# Side-chain edits in an antibody Fv against the putative RNase MJ0127

The target is the putative RNase MJ0127 from *Methanocaldococcus jannaschii*.

Target sequence: MPKKDVRAFLYDILENMKDIIDFTNDMTFDEFLKDKKTQKAVIRSLEVIGEAVKNLPEDFINKYPQVPWKGMARLRDKLIHHYFGINYEIIWDIVINKVPNDIKEIEEIIKDIEGEDENSI

Starting antibody Fv, numbered sequentially along each chain: VH: QVQLQESGPGLVKPSQTLSLTCSFSGFSLTSSGFSIGWIRQPSGKGLEWLAHILGLSSKNYNPSLKSRLTISKDTSKNQVSLKITSVTAADTAVYFCAHEEITTGAFDYWGQGTLVTVSS VL: DIQMTQSTSSLSASVGDRVTITCRASQSIGGDLNWYQQKPGKAVKLLIYYADDLQSGVPSRFSGSGSGTDYTLTISSLQQEDFATYFCQQDSFFTSTFGQGTKLEIK

A model of the two together, with the target as the first chain:
Amino acid sequence: MPKKDVRAFLYDILENMKDIIDFTNDMTFDEFLKDKKTQKAVIRSLEVIGEAVKNLPEDFINKYPQVPWKGMARLRDKLIHHYFGINYEIIWDIVINKVPNDIKEIEEIIKDIEGEDENSI
Amino acid sequence: QVQLQESGPGLVKPSQTLSLTCSFSGFSLTSSGFSIGWIRQPSGKGLEWLAHILGLSSKNYNPSLKSRLTISKDTSKNQVSLKITSVTAADTAVYFCAHEEITTGAFDYWGQGTLVTVSS
Amino acid sequence: DIQMTQSTSSLSASVGDRVTITCRASQSIGGDLNWYQQKPGKAVKLLIYYADDLQSGVPSRFSGSGSGTDYTLTISSLQQEDFATYFCQQDSFFTSTFGQGTKLEIK
């Protein structure tokens, strides 16, 4: 069982989500389809996110059901096990329609956790 | 809210091309996030996934049937079409179209299905 | 290609029974498994996604479980409206595969 602080995993998740936004800033889908370097960077970031989610304790995950933790972990598993190639429209949907909201939710969770620590003496 | 309706020829002769249309309402297939898939069911048998098409027009096909399948959409008519070439009796089935949430891969709304019979 | 096997094609039960329907994948699928209900004359209905998440509007007597290659759908107390055919489905992100179905019949 990992003993690493939950906050360390959350910051890893958040950093990689923000990287995805930076990598794809001002891109269209057609540009993404043609940009192999950006595709690889986005996929790597999604894999790191899913791995970090897999290290979160189950009781922590259950405390914050507003985040799609299962989907993040399952996406990582799909990305590393594929024989058929990647459908980049599905990756693009995640980048455009999922990641921005997930960033907001992770930021709120970190604020909640850090507020609890400030109240502890 | 989300509704789908299949239409097809009912009867097709062997070796011909089967053409199916899915008319839908309650969502748009012009941006990412959703797809429409085609699934078929031979009489007394299970479900077989055939293909799907996504809002930005990417497509995936059942690998065992890929050479015979063509999926397309007409977003101005809210329609998705499937063609199956060189049909045989094995292609006799009820054909469904269904709405798919693409990250789960789950088909959360289905049409009622349309029977297609391949008969000489 | 991933194959999904529902080893039981038909199952008889009475109202009030606890029923379990099984599905086996030919390789580990990481819980990317959905369950469906089909009745004659009705649209196919999604019950469970991600192996154990209940679709909105589905009664809580339905539940899913499993991991790796082995998955189950459970109906905790069978109701008259639950007699139907049940299918599992694997989603590989790119392609999809259904099991053969399990018909649940009145005893």

All structures and binding outcomes described here are computed rather than measured.

## Trial 1. Light-chain Ser92

The edit is light-chain Ser92 to Asn, in CDR-L3, where the serine grazes target His82. Predicted binding after the edit is about unchanged. The asparagine rests against target Phe84, while heavy-chain Asn60 loses a hydrogen bond to target Asn87, so gains and losses may cancel. The starting design remains the running best.

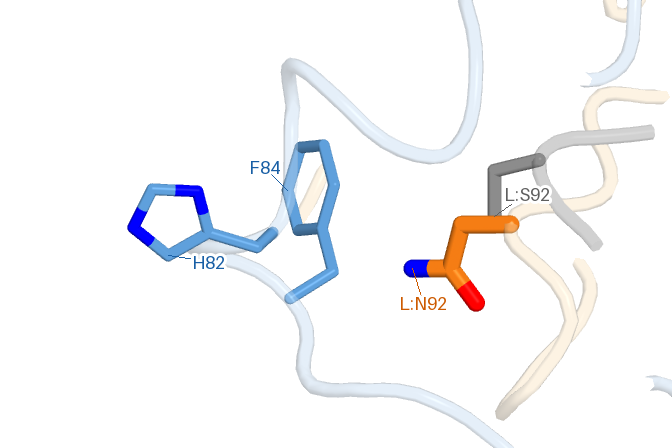
Light-chain Ser92 to Asn, with the old side chain in gray, the new one in orange, and target His82 and Phe84 in blue. In every panel, a dashed line is a polar contact in that particular model; the discussion ignores those that don't recur across predictions.

## Trial 2. Heavy-chain Gly33 and Asn60

Heavy-chain Gly33 to Trp is paired with heavy-chain Asn60 to Lys. The glycine backbone hydrogen-bonds to target Asp93, and the asparagine to target Asn87. Following these edits, the binder is predicted to bind far less tightly, and both are dropped. No reliable pose emerges. Tryptophan may not fit where glycine sat, but the two effects cannot be separated.

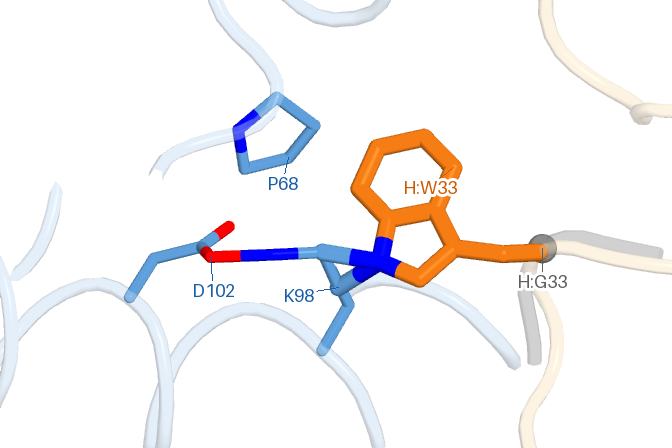
Heavy-chain Gly33 to Trp, with the old binder overlaid on the new pose, near target Pro68, Lys98 and Asp102.

## Trial 3. Heavy-chain Gly55

Heavy-chain Gly55 to Arg alters a CDR-H2 residue whose backbone hydrogen-bonds to target Glu89. The edit is predicted to be favorable for binding and joins the running best. Arginine keeps that bond, and the backbone of heavy-chain Thr103 gains one to target Lys78. No salt bridge appears, though a positive charge near the glutamate may help.

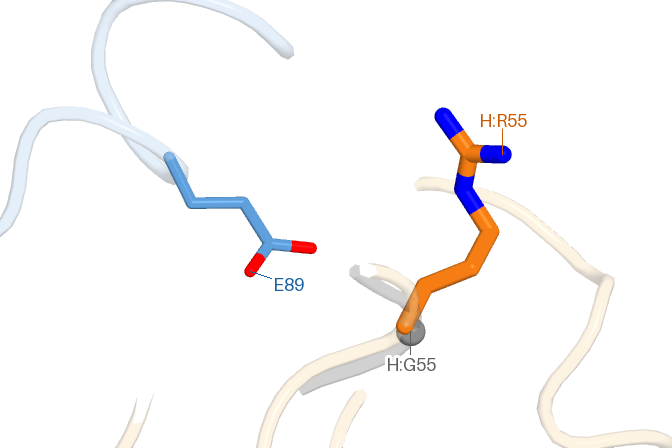
Heavy-chain Gly55 to Arg, beside target Glu89.

## Trial 4. Light-chain Phe93

Light-chain Phe93 to Trp enlarges a ring nestled among target Leu75, Lys78, Leu79, Ile86 and Ile90. The computed effect on binding is neutral, so phenylalanine stays. Tryptophan keeps these partners and adds target Asn87 and Ile91, but heavy-chain Ser58 and Asn60 lose their hydrogen bonds to that asparagine. This largely hydrophobic patch seems to accept either ring.

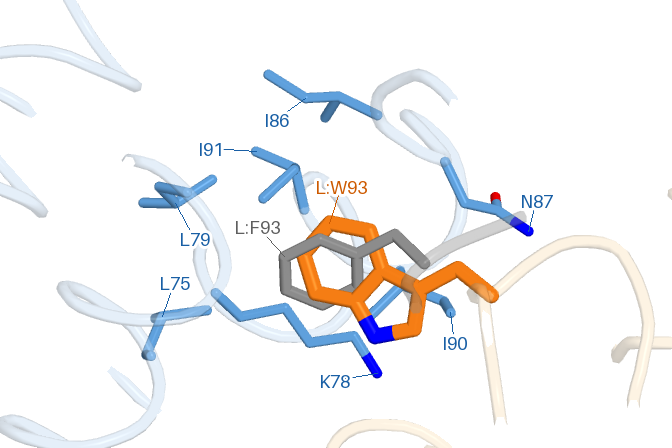
Light-chain Phe93 to Trp, among target Leu75, Lys78, Leu79, Ile86, Asn87, Ile90 and Ile91.

## Trial 5. Light-chain Gly30

Light-chain Gly30 to Asp adds a charge in CDR-L1, where the backbone hydrogen-bonds to target Arg74. Versus the running best, the variant is predicted to bind worse and is set aside. Aspartate keeps the backbone bond and hydrogen-bonds to target His81, but it also presses against target Asp77. Repulsion between the carboxylates probably outweighs the added bond.

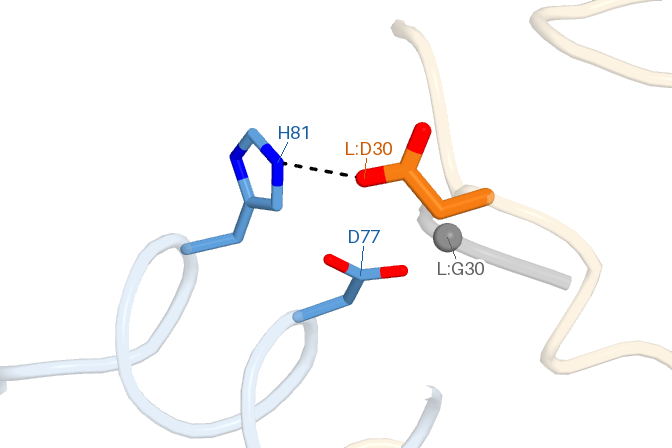
Light-chain Gly30 to Asp, with target Asp77 and His81.

## Trial 6. Heavy-chain Leu54

Heavy-chain Leu54 to Asn replaces a side chain lying against target Glu89 and Ile90. Predicted binding after the edit is greatly reduced, and leucine is retained. The complex can no longer be modelled with confidence. Since the two residues are similar in size, the likely cause is the loss of nonpolar packing.

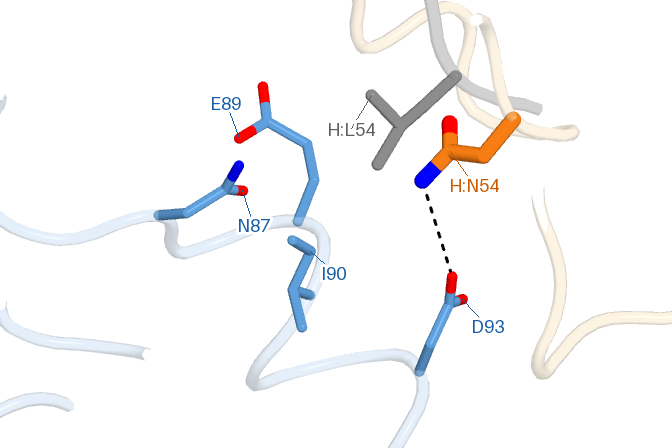
Heavy-chain Leu54 to Asn, near target Asn87, Glu89, Ile90 and Asp93.

## Trial 7. Heavy-chain Thr103

The edit is heavy-chain Thr103 to Ile, in CDR-H3. Threonine touches target Ile94 and makes a backbone hydrogen bond to target Lys78. Following the edit, the binder is expected to bind more tightly and becomes the running best. Both contacts persist. Isoleucine keeps the branched shape without the hydroxyl, which plausibly suits its hydrophobic neighbor better.

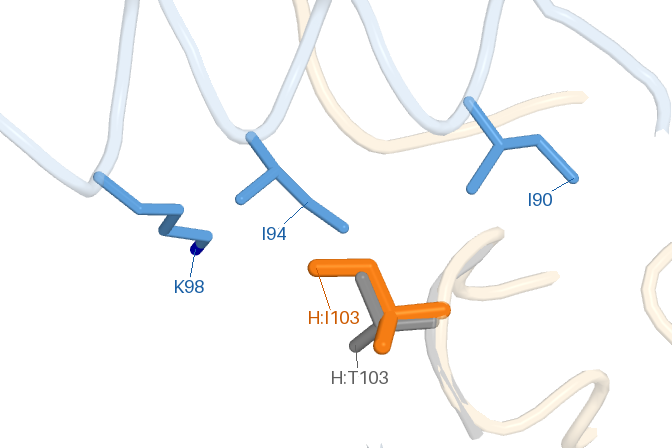
Heavy-chain Thr103 to Ile, with target Ile90, Ile94 and Lys98.

## Trial 8. Heavy-chain Ser58

Heavy-chain Ser58 to Tyr changes a residue that hydrogen-bonds to target Asn87 and Glu89, engaging the latter through its backbone too. The edit is predicted to be strongly unfavorable for binding and is discarded. The variant has no dependable pose. Tyrosine carries its hydroxyl much farther out, so it probably cannot reproduce this compact polar network.

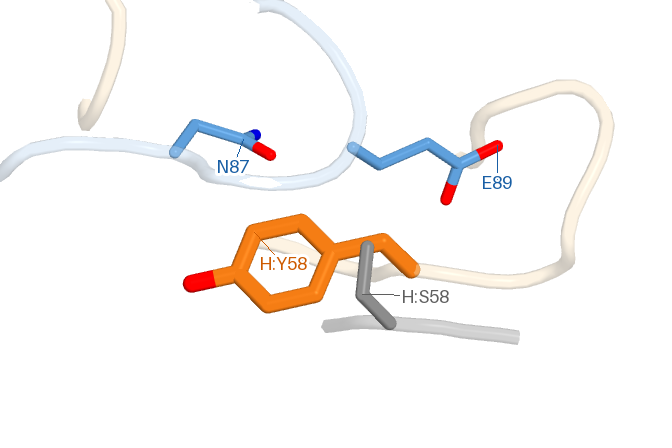
Heavy-chain Ser58 to Tyr, near target Asn87 and Glu89.

## Trial 9. Heavy-chain Ser32

Heavy-chain Ser32 to Leu falls in CDR-H1, where serine only brushes target Asp93 and Asn97. The computed effect on binding is severely detrimental, so serine stays. The binder's placement becomes uncertain. Leucine may sit poorly beside these polar residues, but such light contacts do not explain so large a loss.

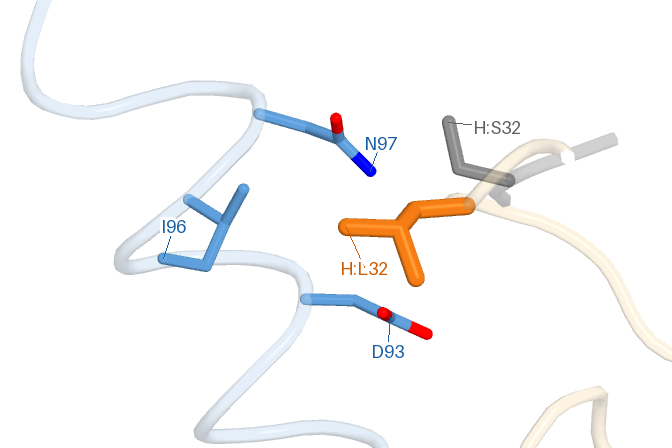
Heavy-chain Ser32 to Leu, with target Asp93, Ile96 and Asn97.

## Trial 10. Light-chain Phe94

Light-chain Phe94 to Trp widens a ring that lies on target Phe84 and Gly85, in a loop. Versus the running best, the variant is predicted to bind about equally well and is not adopted. Tryptophan also reaches target His82, while light-chain Phe93 loses touch with target Leu75. Extra aromatic surface apparently brings no net benefit.

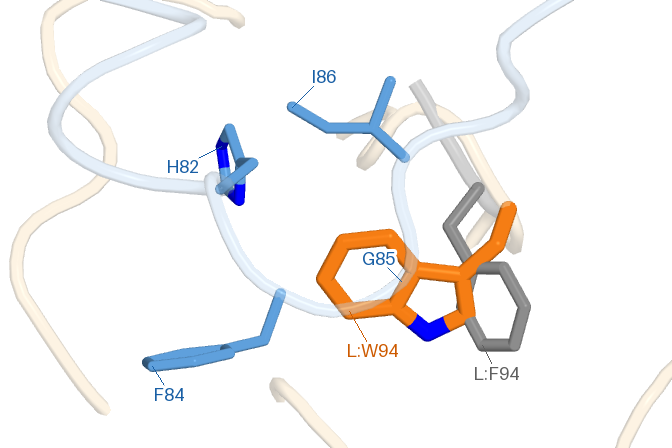
Light-chain Phe94 to Trp, beside target His82, Phe84, Gly85 and Ile86.

## Trial 11. Light-chain Asp52

Light-chain Asp52 to Gly removes a CDR-L2 side chain that forms a salt bridge with target Lys70. Predicted binding after the edit is reduced, and aspartate is kept. Glycine makes only glancing contact with target Arg74. The loss of a negative charge facing these basic residues is the likely cost.

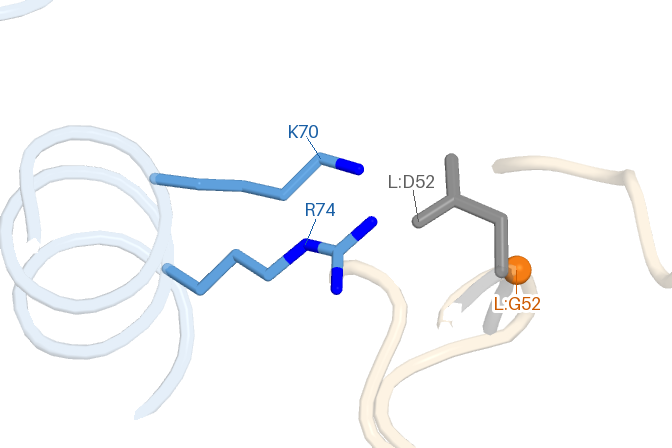
Light-chain Asp52 to Gly, with target Lys70 and Arg74.

## Trial 12. Light-chain Phe94

Light-chain Phe94 to Thr puts a small polar residue in place of the ring on target Phe84 and Gly85. Following the edit, the binder is predicted to bind more tightly, and threonine is carried forward. It hydrogen-bonds to the backbone of target Phe84 and fits against target Ile86 and Asn87. A compact side chain may follow this loop more closely than either aromatic does.

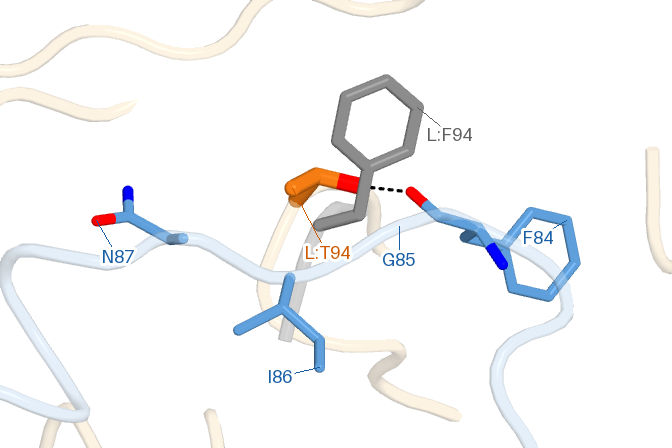
Light-chain Phe94 to Thr, beside target Phe84, Gly85, Ile86 and Asn87.

## Trial 13. Heavy-chain Ser57

Heavy-chain Ser57 to Asp changes a CDR-H2 residue that scarcely meets target Glu89. The edit is computed to be favorable for binding and enters the running best. Aspartate is just as lightly engaged, and light-chain Thr94 loses its hydrogen bond to target Phe84. The contacts do not account for the gain.

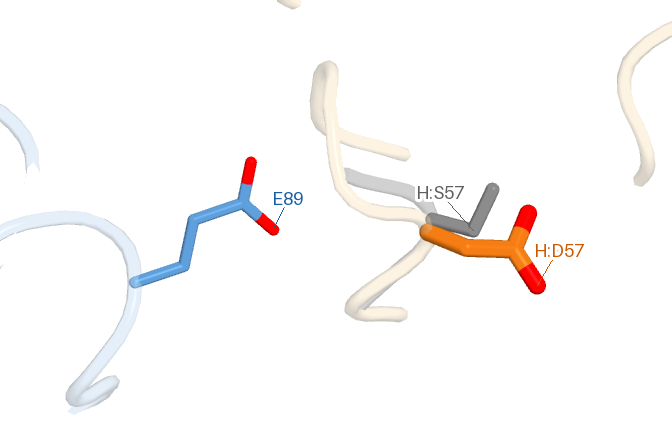
Heavy-chain Ser57 to Asp, near target Glu89.

## Trial 14. Light-chain Asp52

Light-chain Asp52 to Trp replaces a carboxylate that now forms salt bridges with target Lys70 and Arg74. The predicted effect on binding is detrimental, and the edit is dropped. Tryptophan leans on the arginine, but both bridges vanish, as do hydrogen bonds from heavy-chain Ser58 and Asn60. With glycine also unfavorable, charge seems to matter more here than size.

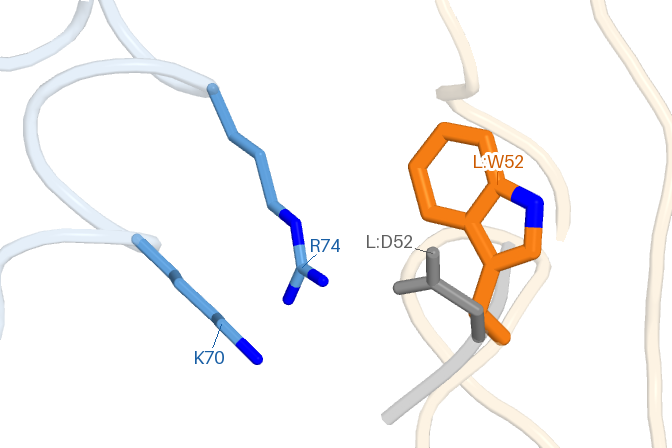
Light-chain Asp52 to Trp, with target Lys70 and Arg74.

## Trial 15. Light-chain Gly30

The edit is light-chain Gly30 to Ser, where glycine now skims target Arg74, Asp77 and His81. Versus the running best, the variant is expected to bind about equally well, so glycine remains. Serine touches target Asp77 and hydrogen-bonds to target His81 and, through its backbone, Tyr83. Tolerance of this neutral residue supports charge repulsion as aspartate's problem in trial 5.

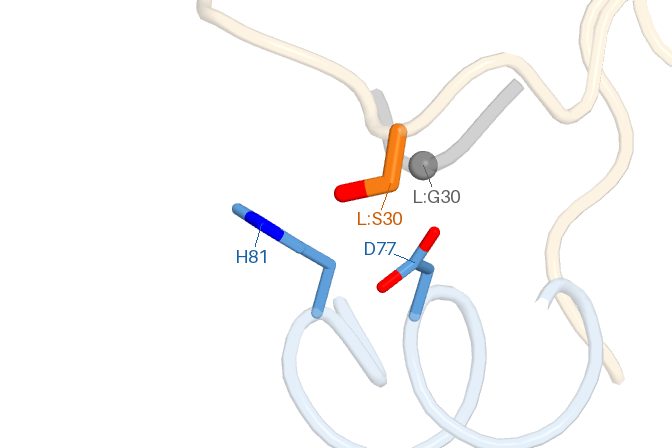
Light-chain Gly30 to Ser, beside target Asp77 and His81.

## Trial 16. Heavy-chain Thr30

Heavy-chain Thr30 to Ser trims a CDR-H1 residue with no lasting target contact. Predicted binding after the edit is essentially unchanged, and threonine stays. Serine is likewise unengaged. Light-chain Asp52 loses its salt bridge to target Lys70, suggesting that its charge near the basic patch counts for more than any one pairing.

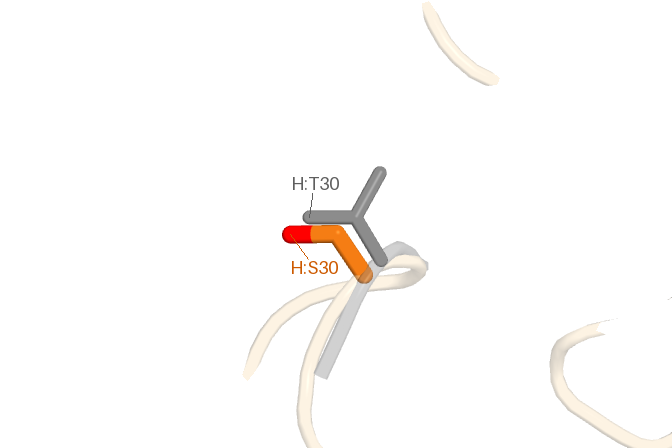
Heavy-chain Thr30 to Ser, with no target residue near enough to be drawn.

## Trial 17. Heavy-chain Ser32 and Leu56

Heavy-chain Ser32 to Tyr accompanies heavy-chain Leu56 to Arg. The serine grazes target Asp93 and Asn97, while the leucine rests on target Phe29 and Glu89, with a backbone hydrogen bond to the latter. Following these edits, the binder is predicted to bind less tightly, and neither is kept.

Tyrosine meets target Ile96 and Asn97, and arginine adds target Trp92 to leucine's contacts. However, heavy-chain Ser58 loses a hydrogen bond to target Glu89. That may contribute, though neither edit can be singled out.

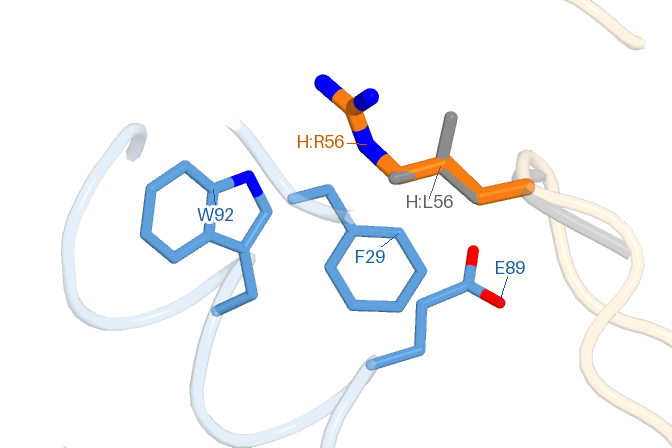
Heavy-chain Leu56 to Arg, with target Phe29, Glu89 and Trp92.

## Trial 18. Heavy-chain Leu56 and light-chain Gly30

Heavy-chain Leu56 to Ile is combined with light-chain Gly30 to Ser. The leucine contacts target Phe29 and Glu89, and the glycine skims target Arg74, Asp77 and His81. The pair is predicted to be strongly unfavorable for binding and is discarded. No trustworthy pose results. Because the serine alone is neutral in trial 15, suspicion falls on isoleucine, whose branch near the backbone may distort CDR-H2.

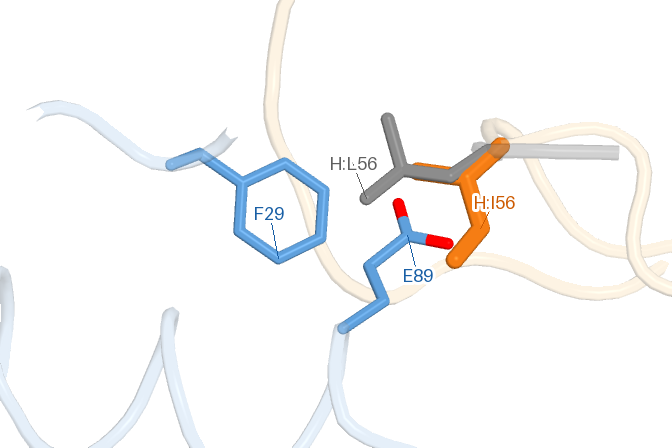
Heavy-chain Leu56 to Ile, with the old binder overlaid on the new pose, near target Phe29 and Glu89.

## Trial 19. Heavy-chain Thr104 and light-chain Ile29

Heavy-chain Thr104 to Ala and light-chain Ile29 to Ser shrink residues that lightly touch target Lys78 and His81, respectively. The computed effect on binding is slightly favorable, and both join the running best. The new residues remain peripheral, with serine also brushing target Phe84. Target Arg74 gains hydrogen bonds to the backbones of light-chain Gly30 and Gly31, while losing one to light-chain Tyr50 and its salt bridge to light-chain Asp52. The loops may settle a little better, but neither edit can be credited alone.

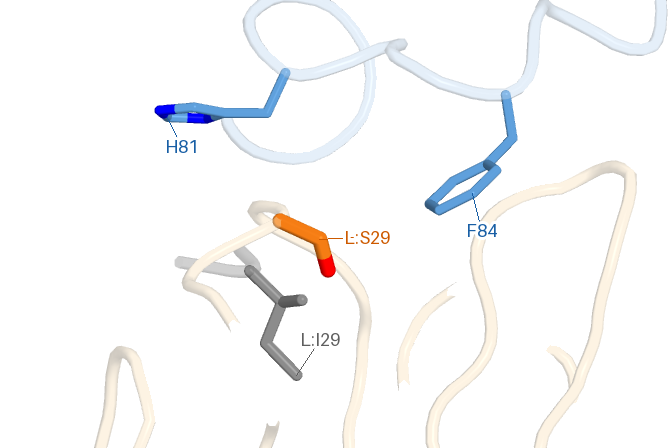
Light-chain Ile29 to Ser, near target His81 and Phe84.

## The resulting design

The best design overall comes from trial 19 and is predicted to bind far better than the start, with a confidently modelled interface. Its heavy-chain edits are Gly55 to Arg, Ser57 to Asp, Thr103 to Ile and Thr104 to Ala. Its light-chain edits are Ile29 to Ser and Phe94 to Thr.

Final sequence: VH: QVQLQESGPGLVKPSQTLSLTCSFSGFSLTSSGFSIGWIRQPSGKGLEWLAHILRLDSKNYNPSLKSRLTISKDTSKNQVSLKITSVTAADTAVYFCAHEEIIAGAFDYWGQGTLVTVSS VL: DIQMTQSTSSLSASVGDRVTITCRASQSSGGDLNWYQQKPGKAVKLLIYYADDLQSGVPSRFSGSGSGTDYTLTISSLQQEDFATYFCQQDSFTTSTFGQGTKLEIK

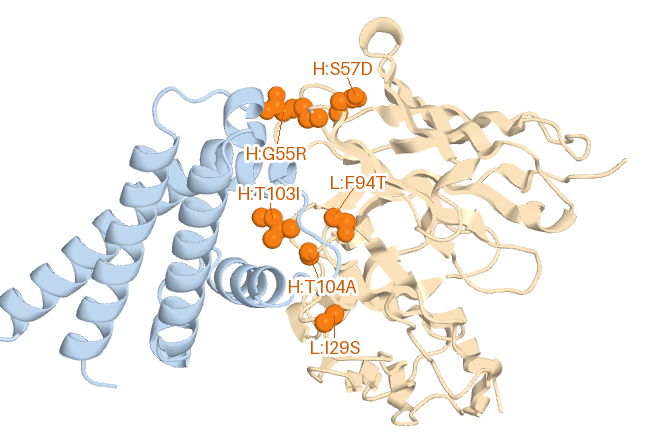
The whole final complex, with the target in pale blue, the binder in pale orange and the side chains that differ from the start as orange spheres.

## What this target wants from a binder

Facing target Lys70, Arg74 and Lys78, the predictions favor acidic side chains. Light-chain Asp32, Asp52, Asp53 and Asp91 supply the modelled salt bridges, although only Asp52 is tested by substitution.

Target Leu75, Leu79, Ile90 and Ile94 are best matched by nonpolar partners: an aromatic ring at light-chain 93, leucine at heavy-chain 54 and isoleucine at heavy-chain 103. Against the neighboring target loop, threonine is favored over an aromatic at light-chain 94.

Around target Asn87 and Glu89, the models favor close hydrogen bonding from the CDR-H2 backbone and the small heavy-chain Ser58, supported by heavy-chain Leu56. Heavy-chain Arg55 and Asp57 also help, for less evident reasons.

The predictions argue against a negative charge at light-chain 30 beside target Asp77, and against removing the one at light-chain 52. On the heavy chain, they disfavor leucine at 32, a polar replacement at 54, a bulky ring at 58 and probably isoleucine at 56. Larger side chains that merely touch more of the target bring no reliable predicted gain.